Target, a DUF3127 domain-containing protein from Prevotella (possibly a single domain): MNNIFKITGLGEIRQYTNQKGITSHCRDIQLQQLGGKFADRFTSTLFDAEAERELEVGALVAAQLYFYTTEYNDKVFQNVSISEIQTIN

Starting binder, a 118-residue nanobody: QVKLEESGGGLVQAGGSLRLSCAASGSIYGFLDMGWFRQAPGKEREFVADILIISGNTYYADSVKGRFTIYRDNYKNTVYLQMNSLKPEDTAVYYCNAEYFGVPPPYWGQGTQVTVSS

Folding the sequences together gives this model.
Amino acid sequence: MNNIFKITGLGEIRQYTNQKGITSHCRDIQLQQLGGKFADRFTSTLFDAEAERELEVGALVAAQLYFYTTEYNDKVFQNVSISEIQTIN
Amino acid sequence: QVKLEESGGGLVQAGGSLRLSCAASGSIYGFLDMGWFRQAPGKEREFVADILIISGNTYYADSVKGRFTIYRDNYKNTVYLQMNSLKPEDTAVYYCNAEYFGVPPPYWGQGTQVTVSS
């Protein structure tokens, strides 16, 4: 999904370590499509250089979302990744 | 369920080159990273290289820095390992690996044999 969103939530920039021992940065983000309070909302995580971008709650962004599922202990989880994000002036 | 399939292994003379491929059965854009491990007979599986899928940042074991290059094809769900200046000590089964953020265990391919003769 490639669309325009409003940032409705941002977490702190924090470190993560992958299963190979490589450390980088991430930041939780919440997005809402335009169209009022009932417009679709998404929660995801920004990684690496994207986590360190200057972003603010209330800002508009162009973002590319990728939807996928994972399975763990016979449960299926719906996930959203952000492959690209840019602020709109 | 996404599956990983390695290819490109074989027999090569010392100083030669090989390119390994790891093809995913689905999109790789959900993965946090993809990479390569190797295991020689009688040894523990060891890290070779990793690429963070979104940023493109790459990481290498000291023993392969400057000789191996990991990269992703923007048009395919495939990660490559270009191996140059190969040495007999690079002989191993090479395994592709991928992980989702916060989701154990990681995914593994079946492995591809690389044999470097003098």

The site lay mostly on target strands, including Y16, N18, I22, S24, T45, F47, Y66, Y68, T70, Y72, S81 and S83, with Q19, K20 and D48 in loops. Residues belong to the binder unless assigned to the target, and nanobody numbering is sequential. All structures and binding outcomes were computed, not measured.

## Step 1: G30F+E99S

For the G30F+E99S variant, expected binding was far weaker than the starting design's. No reliable complex emerged. In CDR1, G30 had made a backbone hydrogen bond to target Y68, while E99 in CDR3 had hydrogen-bonded to target Q19 and paired with target K20. Added bulk or lost charge could have been responsible.

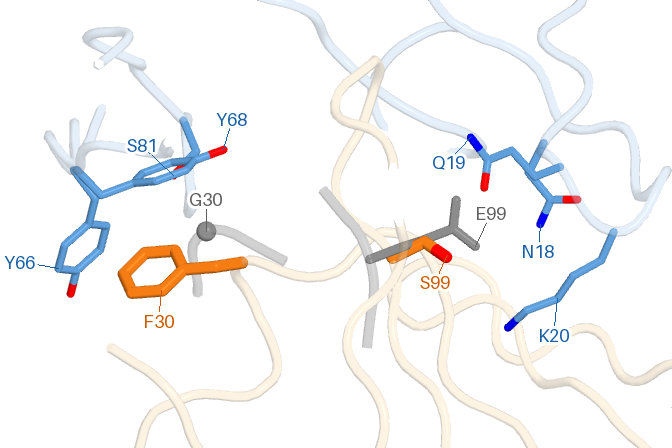
G30F and E99S near target Q19, K20, Y66 and Y68, with old side chains gray, new ones orange and target residues blue. In every panel, a dashed line is a polar contact in that particular model; some don't hold up in repeat predictions, and the text doesn't count them.

## Step 2: Y29L+P105I

Y29L+P105I seemed to help predicted binding and became the running best. Like the tyrosine, L29 lay against target Y66 and hydrogen-bonded through its backbone to target S81, so neither contact required a ring. In CDR3, I105 only grazed target Q19 and Y72, but E99 gained packing against target N18, and V103 against target T70. The loop may have settled differently, though neither substitution could be credited alone.

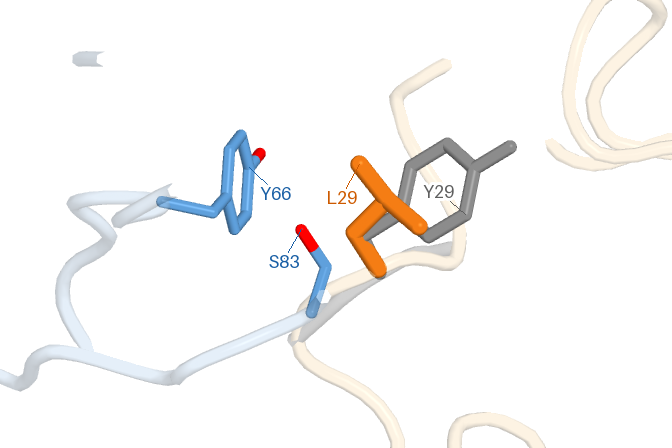
Y29L beside target Y66 and S83.

## Step 3: L32W+P104Q

The model suggested that L32W+P104Q left affinity lower than before. In CDR1, tryptophan extended leucine's contacts with target Y16 and F47 to target N18, I22 and S24. Q104 exchanged proline's packing on target Y72 for contact with target Q19. Hydrogen bonds from D50 to target N18 and from E99 to the target Q19 backbone disappeared, perhaps outweighing the added packing.

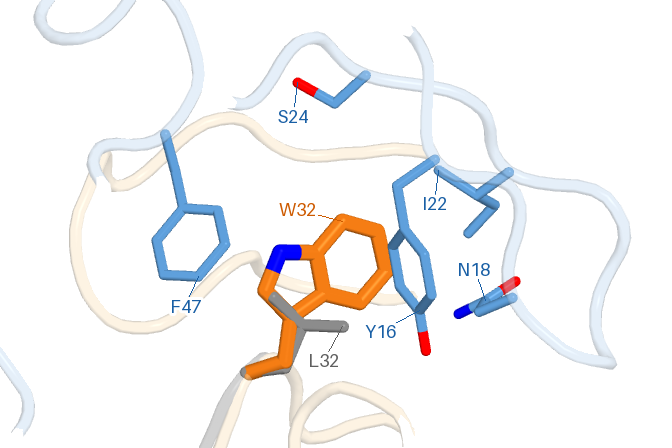
L32W among target Y16, N18, I22, S24 and F47.

## Step 4: L52N+I54H

Following L52N+I54H, predicted binding was essentially unaltered, and the pair was not kept. In CDR2, N52 replaced a marginal leucine contact with hydrogen bonds to target Y16 and D48. H54 traded packing on target S83 for a hydrogen bond to the target I82 backbone. The new bonds may only have repaid the cost of removing water from polar groups.

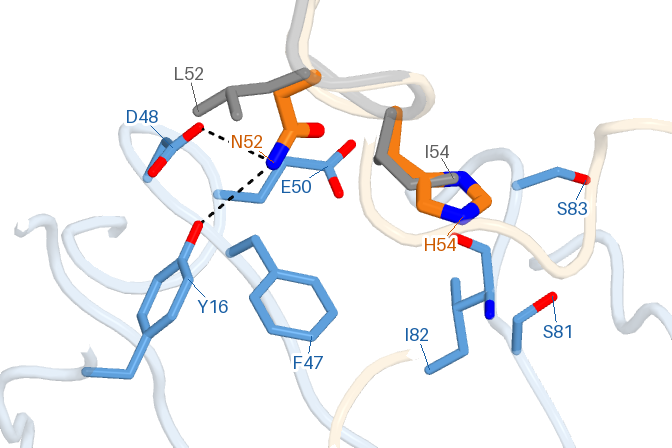
L52N and I54H near target Y16, D48, I82 and S83.

## Step 5: Y59L

With Y59L, expected binding was on par with the running best's, and tyrosine stayed. Either side chain at this CDR2 position rested on target I22, suggesting that a nonpolar surface sufficed. Small gains and losses elsewhere apparently balanced.

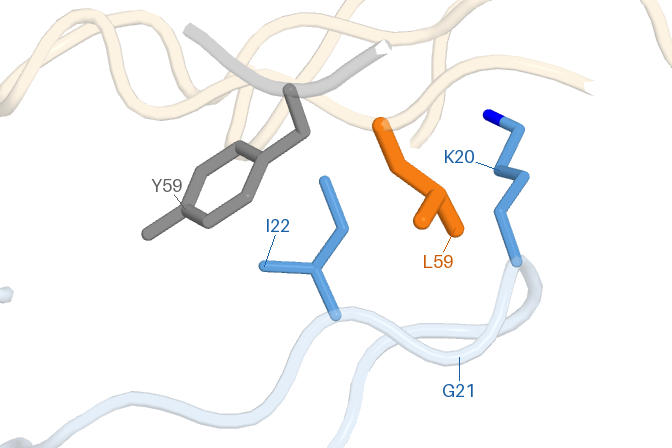
Y59L beside target K20, G21 and I22.

## Step 6: L32F+G102L

L32F+G102L appeared to improve modelled binding and became the running best. F32 kept contact with target Y16 and F47 and also reached target N18 and S24. Glycine at CDR3 position 102 had made no steady contact, whereas leucine packed against target Y16 and formed a backbone hydrogen bond to it. F101 also reached target T45. Fuller coverage of this aromatic patch plausibly explained the pair's gain.

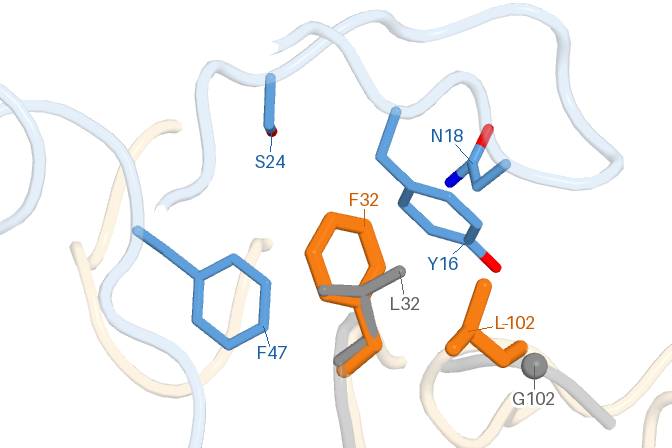
L32F and G102L near target Y16, N18, S24 and F47.

## Step 7: G30L

The model indicated that G30L left affinity far lower than before. Leucine packed against target Y66 and Y68, which glycine had only brushed. However, S27 lost target Y66, L29 lost its backbone bond to target S81, and F32 lost target S24. Bulk here probably displaced CDR1, consistent with the G30F variant in step 1.

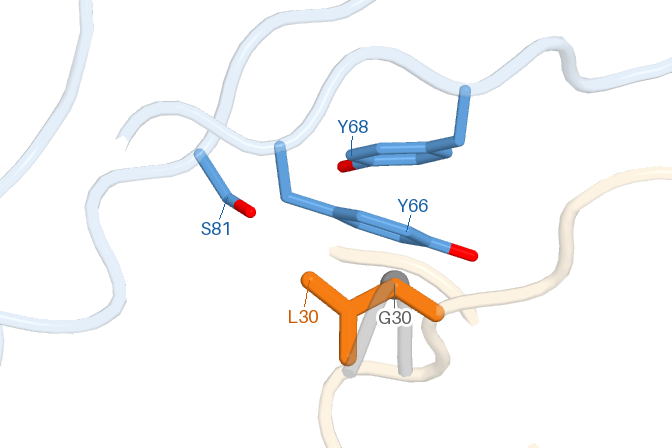
G30L beside target Y66, Y68 and S81.

## Step 8: L52V+V103I

After L52V+V103I, predicted binding was about the same, and the running best stood. Position 52 remained at the fringe of the interface. I103 kept valine's contact with target T70 and added target Y72, while D50 lost packing on target K20 and E99 lost its bond to target N18. These conservative changes seemed merely to redistribute contacts.

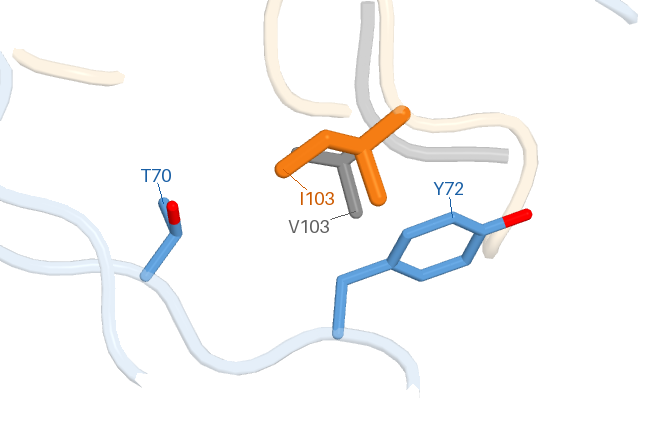
V103I beside target T70 and Y72.

## Step 9: F32H+F101L

For F32H+F101L, we expected binding far weaker than the running best's. H32 still touched target Y16, N18 and F47 and hydrogen-bonded to target S24. L101 retained target F47 but lost phenylalanine's contacts with target Y16 and T45. A more polar ring and a smaller side chain probably covered this hydrophobic patch less well, though their effects were not separated.

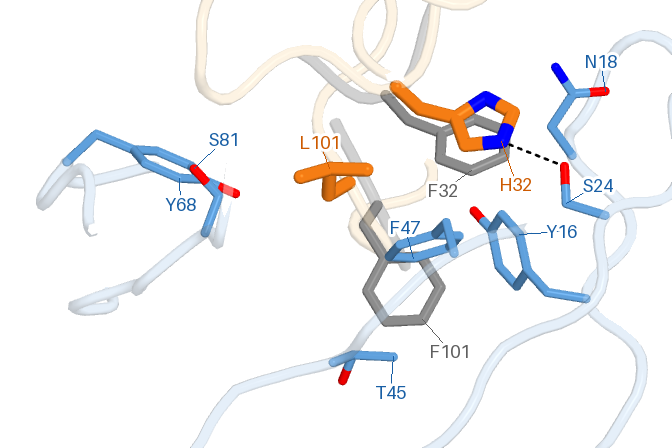
F32H and F101L near target Y16, S24, T45 and F47.

## Step 10: D50E+V103G

D50E+V103G seemed to hurt predicted binding severely. The variant could not be placed on the target with confidence. In CDR2, D50 had formed a salt bridge with target K20 and touched target I22, while V103 had covered target T70. Glutamate preserved the charge but lengthened its reach, and glycine removed a side chain and may have loosened CDR3.

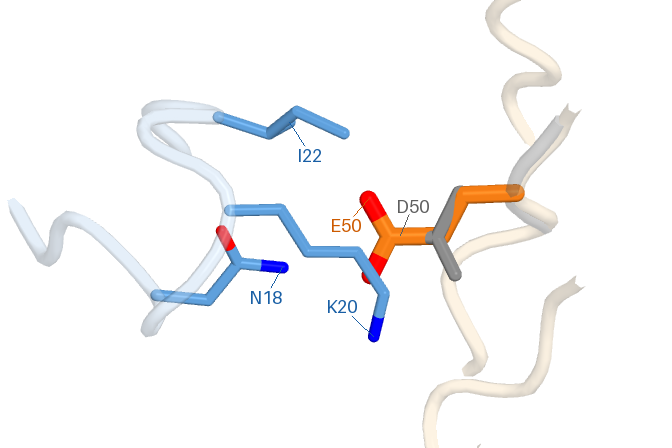
D50E, laid onto the earlier design's pose, near target N18, K20 and I22.

## Step 11: P106I

The model suggested that P106I raised affinity, making it the running best. Proline at this CDR3 position had no steady contact at this stage, whereas isoleucine packed against target Q19. N57 also gained a hydrogen bond to target D48, and E99 regained packing on target N18. The substitution was tested alone, and its benefit plausibly came from covering the target loop.

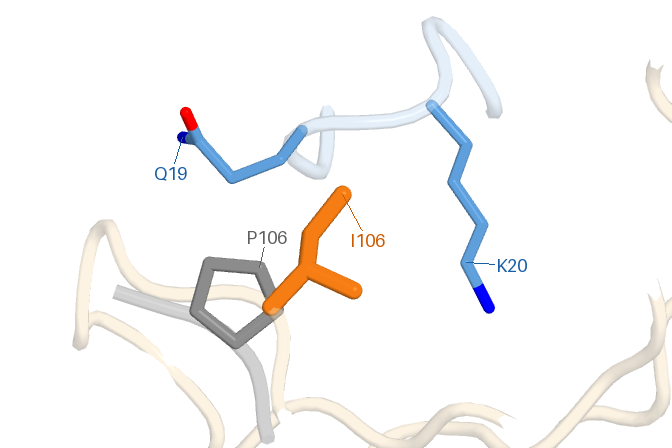
P106I beside target Q19 and K20.

## Step 12: D50W+S55H

Following D50W+S55H, predicted binding was greatly reduced. The modelled complex was too uncertain to interpret. Tryptophan removed a charge partner of target K20, and histidine replaced a small CDR2 serine that had hydrogen-bonded to target D48. Either ring might have crowded these polar contacts.

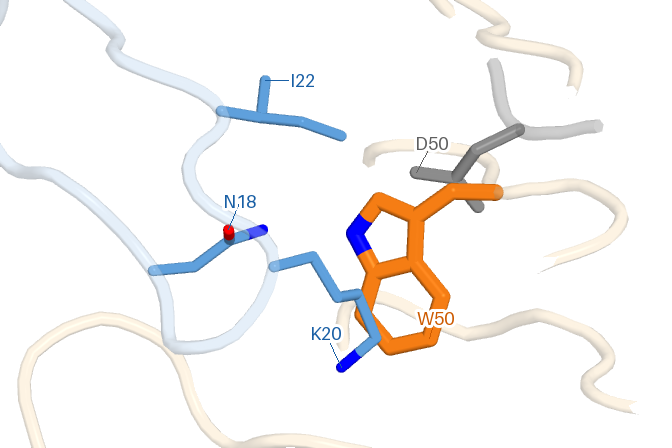
D50W near target N18, K20 and I22.

## Step 13: D33T+D50E

Expected binding of D33T+D50E was far weaker than the running best's. In CDR1, D33 had hydrogen-bonded to target N18 and formed a salt bridge with target K20, but threonine offered only a hydrogen bond to that lysine. E50 kept its salt bridge and bonded to target N18, yet lost target I22. Together with steps 10 and 12, this suggested that both charge and side-chain length mattered around target K20, although neither aspartate was changed alone.

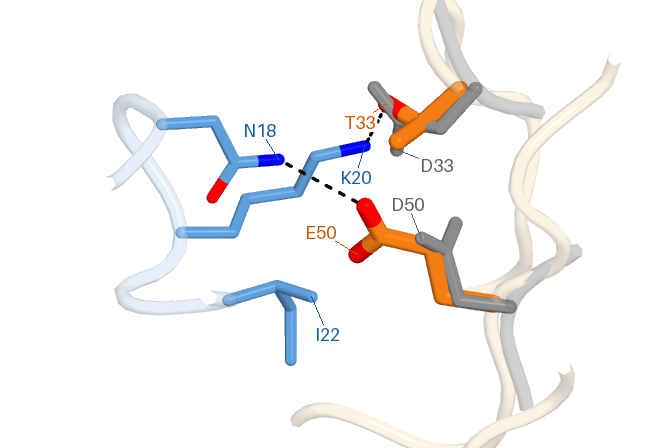
D33T and D50E near target N18, K20 and I22.

## Step 14: Y100L+Y107K

Y100L+Y107K appeared highly damaging to predicted binding. No dependable binding arrangement was found. In CDR3, Y100 had lain against target Y68 and T70, while Y107 had scarcely reached target E71. Loss of the ring at position 100 was a plausible cause, and any attraction between lysine and target E71 evidently did not rescue the pair.

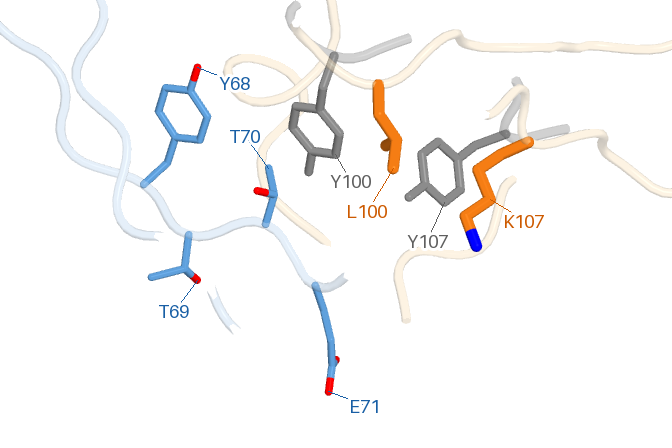
Y100L and Y107K near target Y68, T69, T70 and E71.

## Step 15: F101Y

According to the model, F101Y left affinity far lower than before. The binder's position on the target became uncertain. Phenylalanine had nestled against target Y16, T45 and F47, and tyrosine added only a hydroxyl. That group may have lacked room or a hydrogen-bond partner, which, with step 9, pointed to a closely fitted nonpolar site.

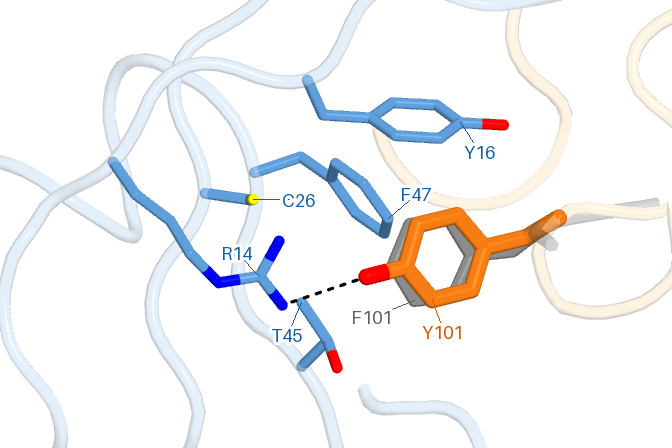
F101Y among target R14, Y16, C26, T45 and F47.

## Step 16: F32L+Y100R

After F32L+Y100R, predicted binding was reduced, and the running best stood. Returning to leucine gave up target N18 and S24, while R100 kept target Y68 but lost target T70. G30 also lost its backbone bond to target Y68. Both rings probably supplied useful packing, though their shares remained unresolved.

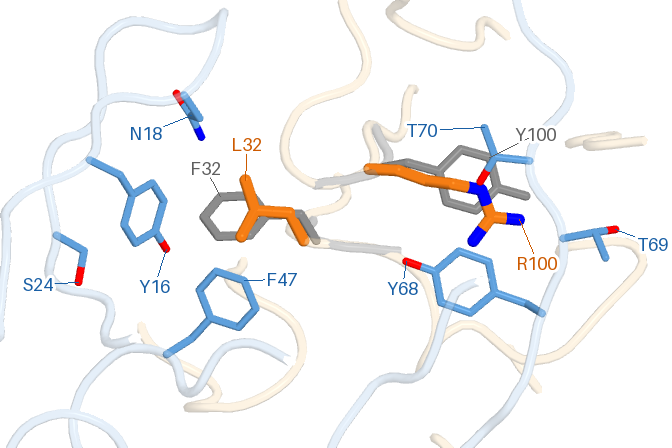
F32L and Y100R near target Y16, S24, F47, Y68 and T70.

## Final design and site preferences

The best design came from step 11 and carried Y29L+L32F+G102L+P105I+P106I. Its predicted binding was far stronger than the starting design's, and its interface was modelled with confidence.

Final sequence: QVKLEESGGGLVQAGGSLRLSCAASGSILGFFDMGWFRQAPGKEREFVADILIISGNTYYADSVKGRFTIYRDNYKNTVYLQMNSLKPEDTAVYYCNAEYFLVPIIYWGQGTQVTVSS

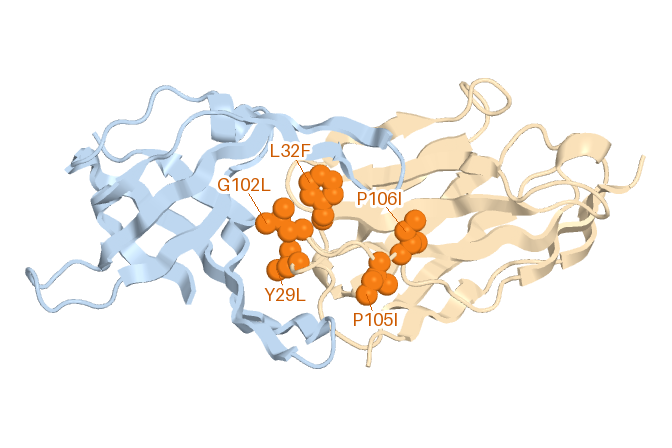
The final complex, with the target pale blue, the binder pale orange and side chains that differ from the start as orange spheres.

The predictions favored nonpolar coverage of target Y16 and F47 by F32, F101 and L102, alongside an acidic cluster of D33, D50 and E99 around target K20. They also favored Y100 against target Y68 and T70, and I106 against target Q19. In CDR1, leucine sufficed at position 29, while glycine at 30 appeared to let the backbone approach the target strands. Positions 52, 54 and 59 tolerated the replacements tried without gain.

The clearest changes to avoid were bulk at position 30 and a ring hydroxyl at 101. Paired substitutions also argued, less directly, against disturbing the acidic cluster, removing the ring at 100, or replacing F32 with histidine or leucine. Extra contacts did not improve predicted binding when established ones were lost in comparable measure.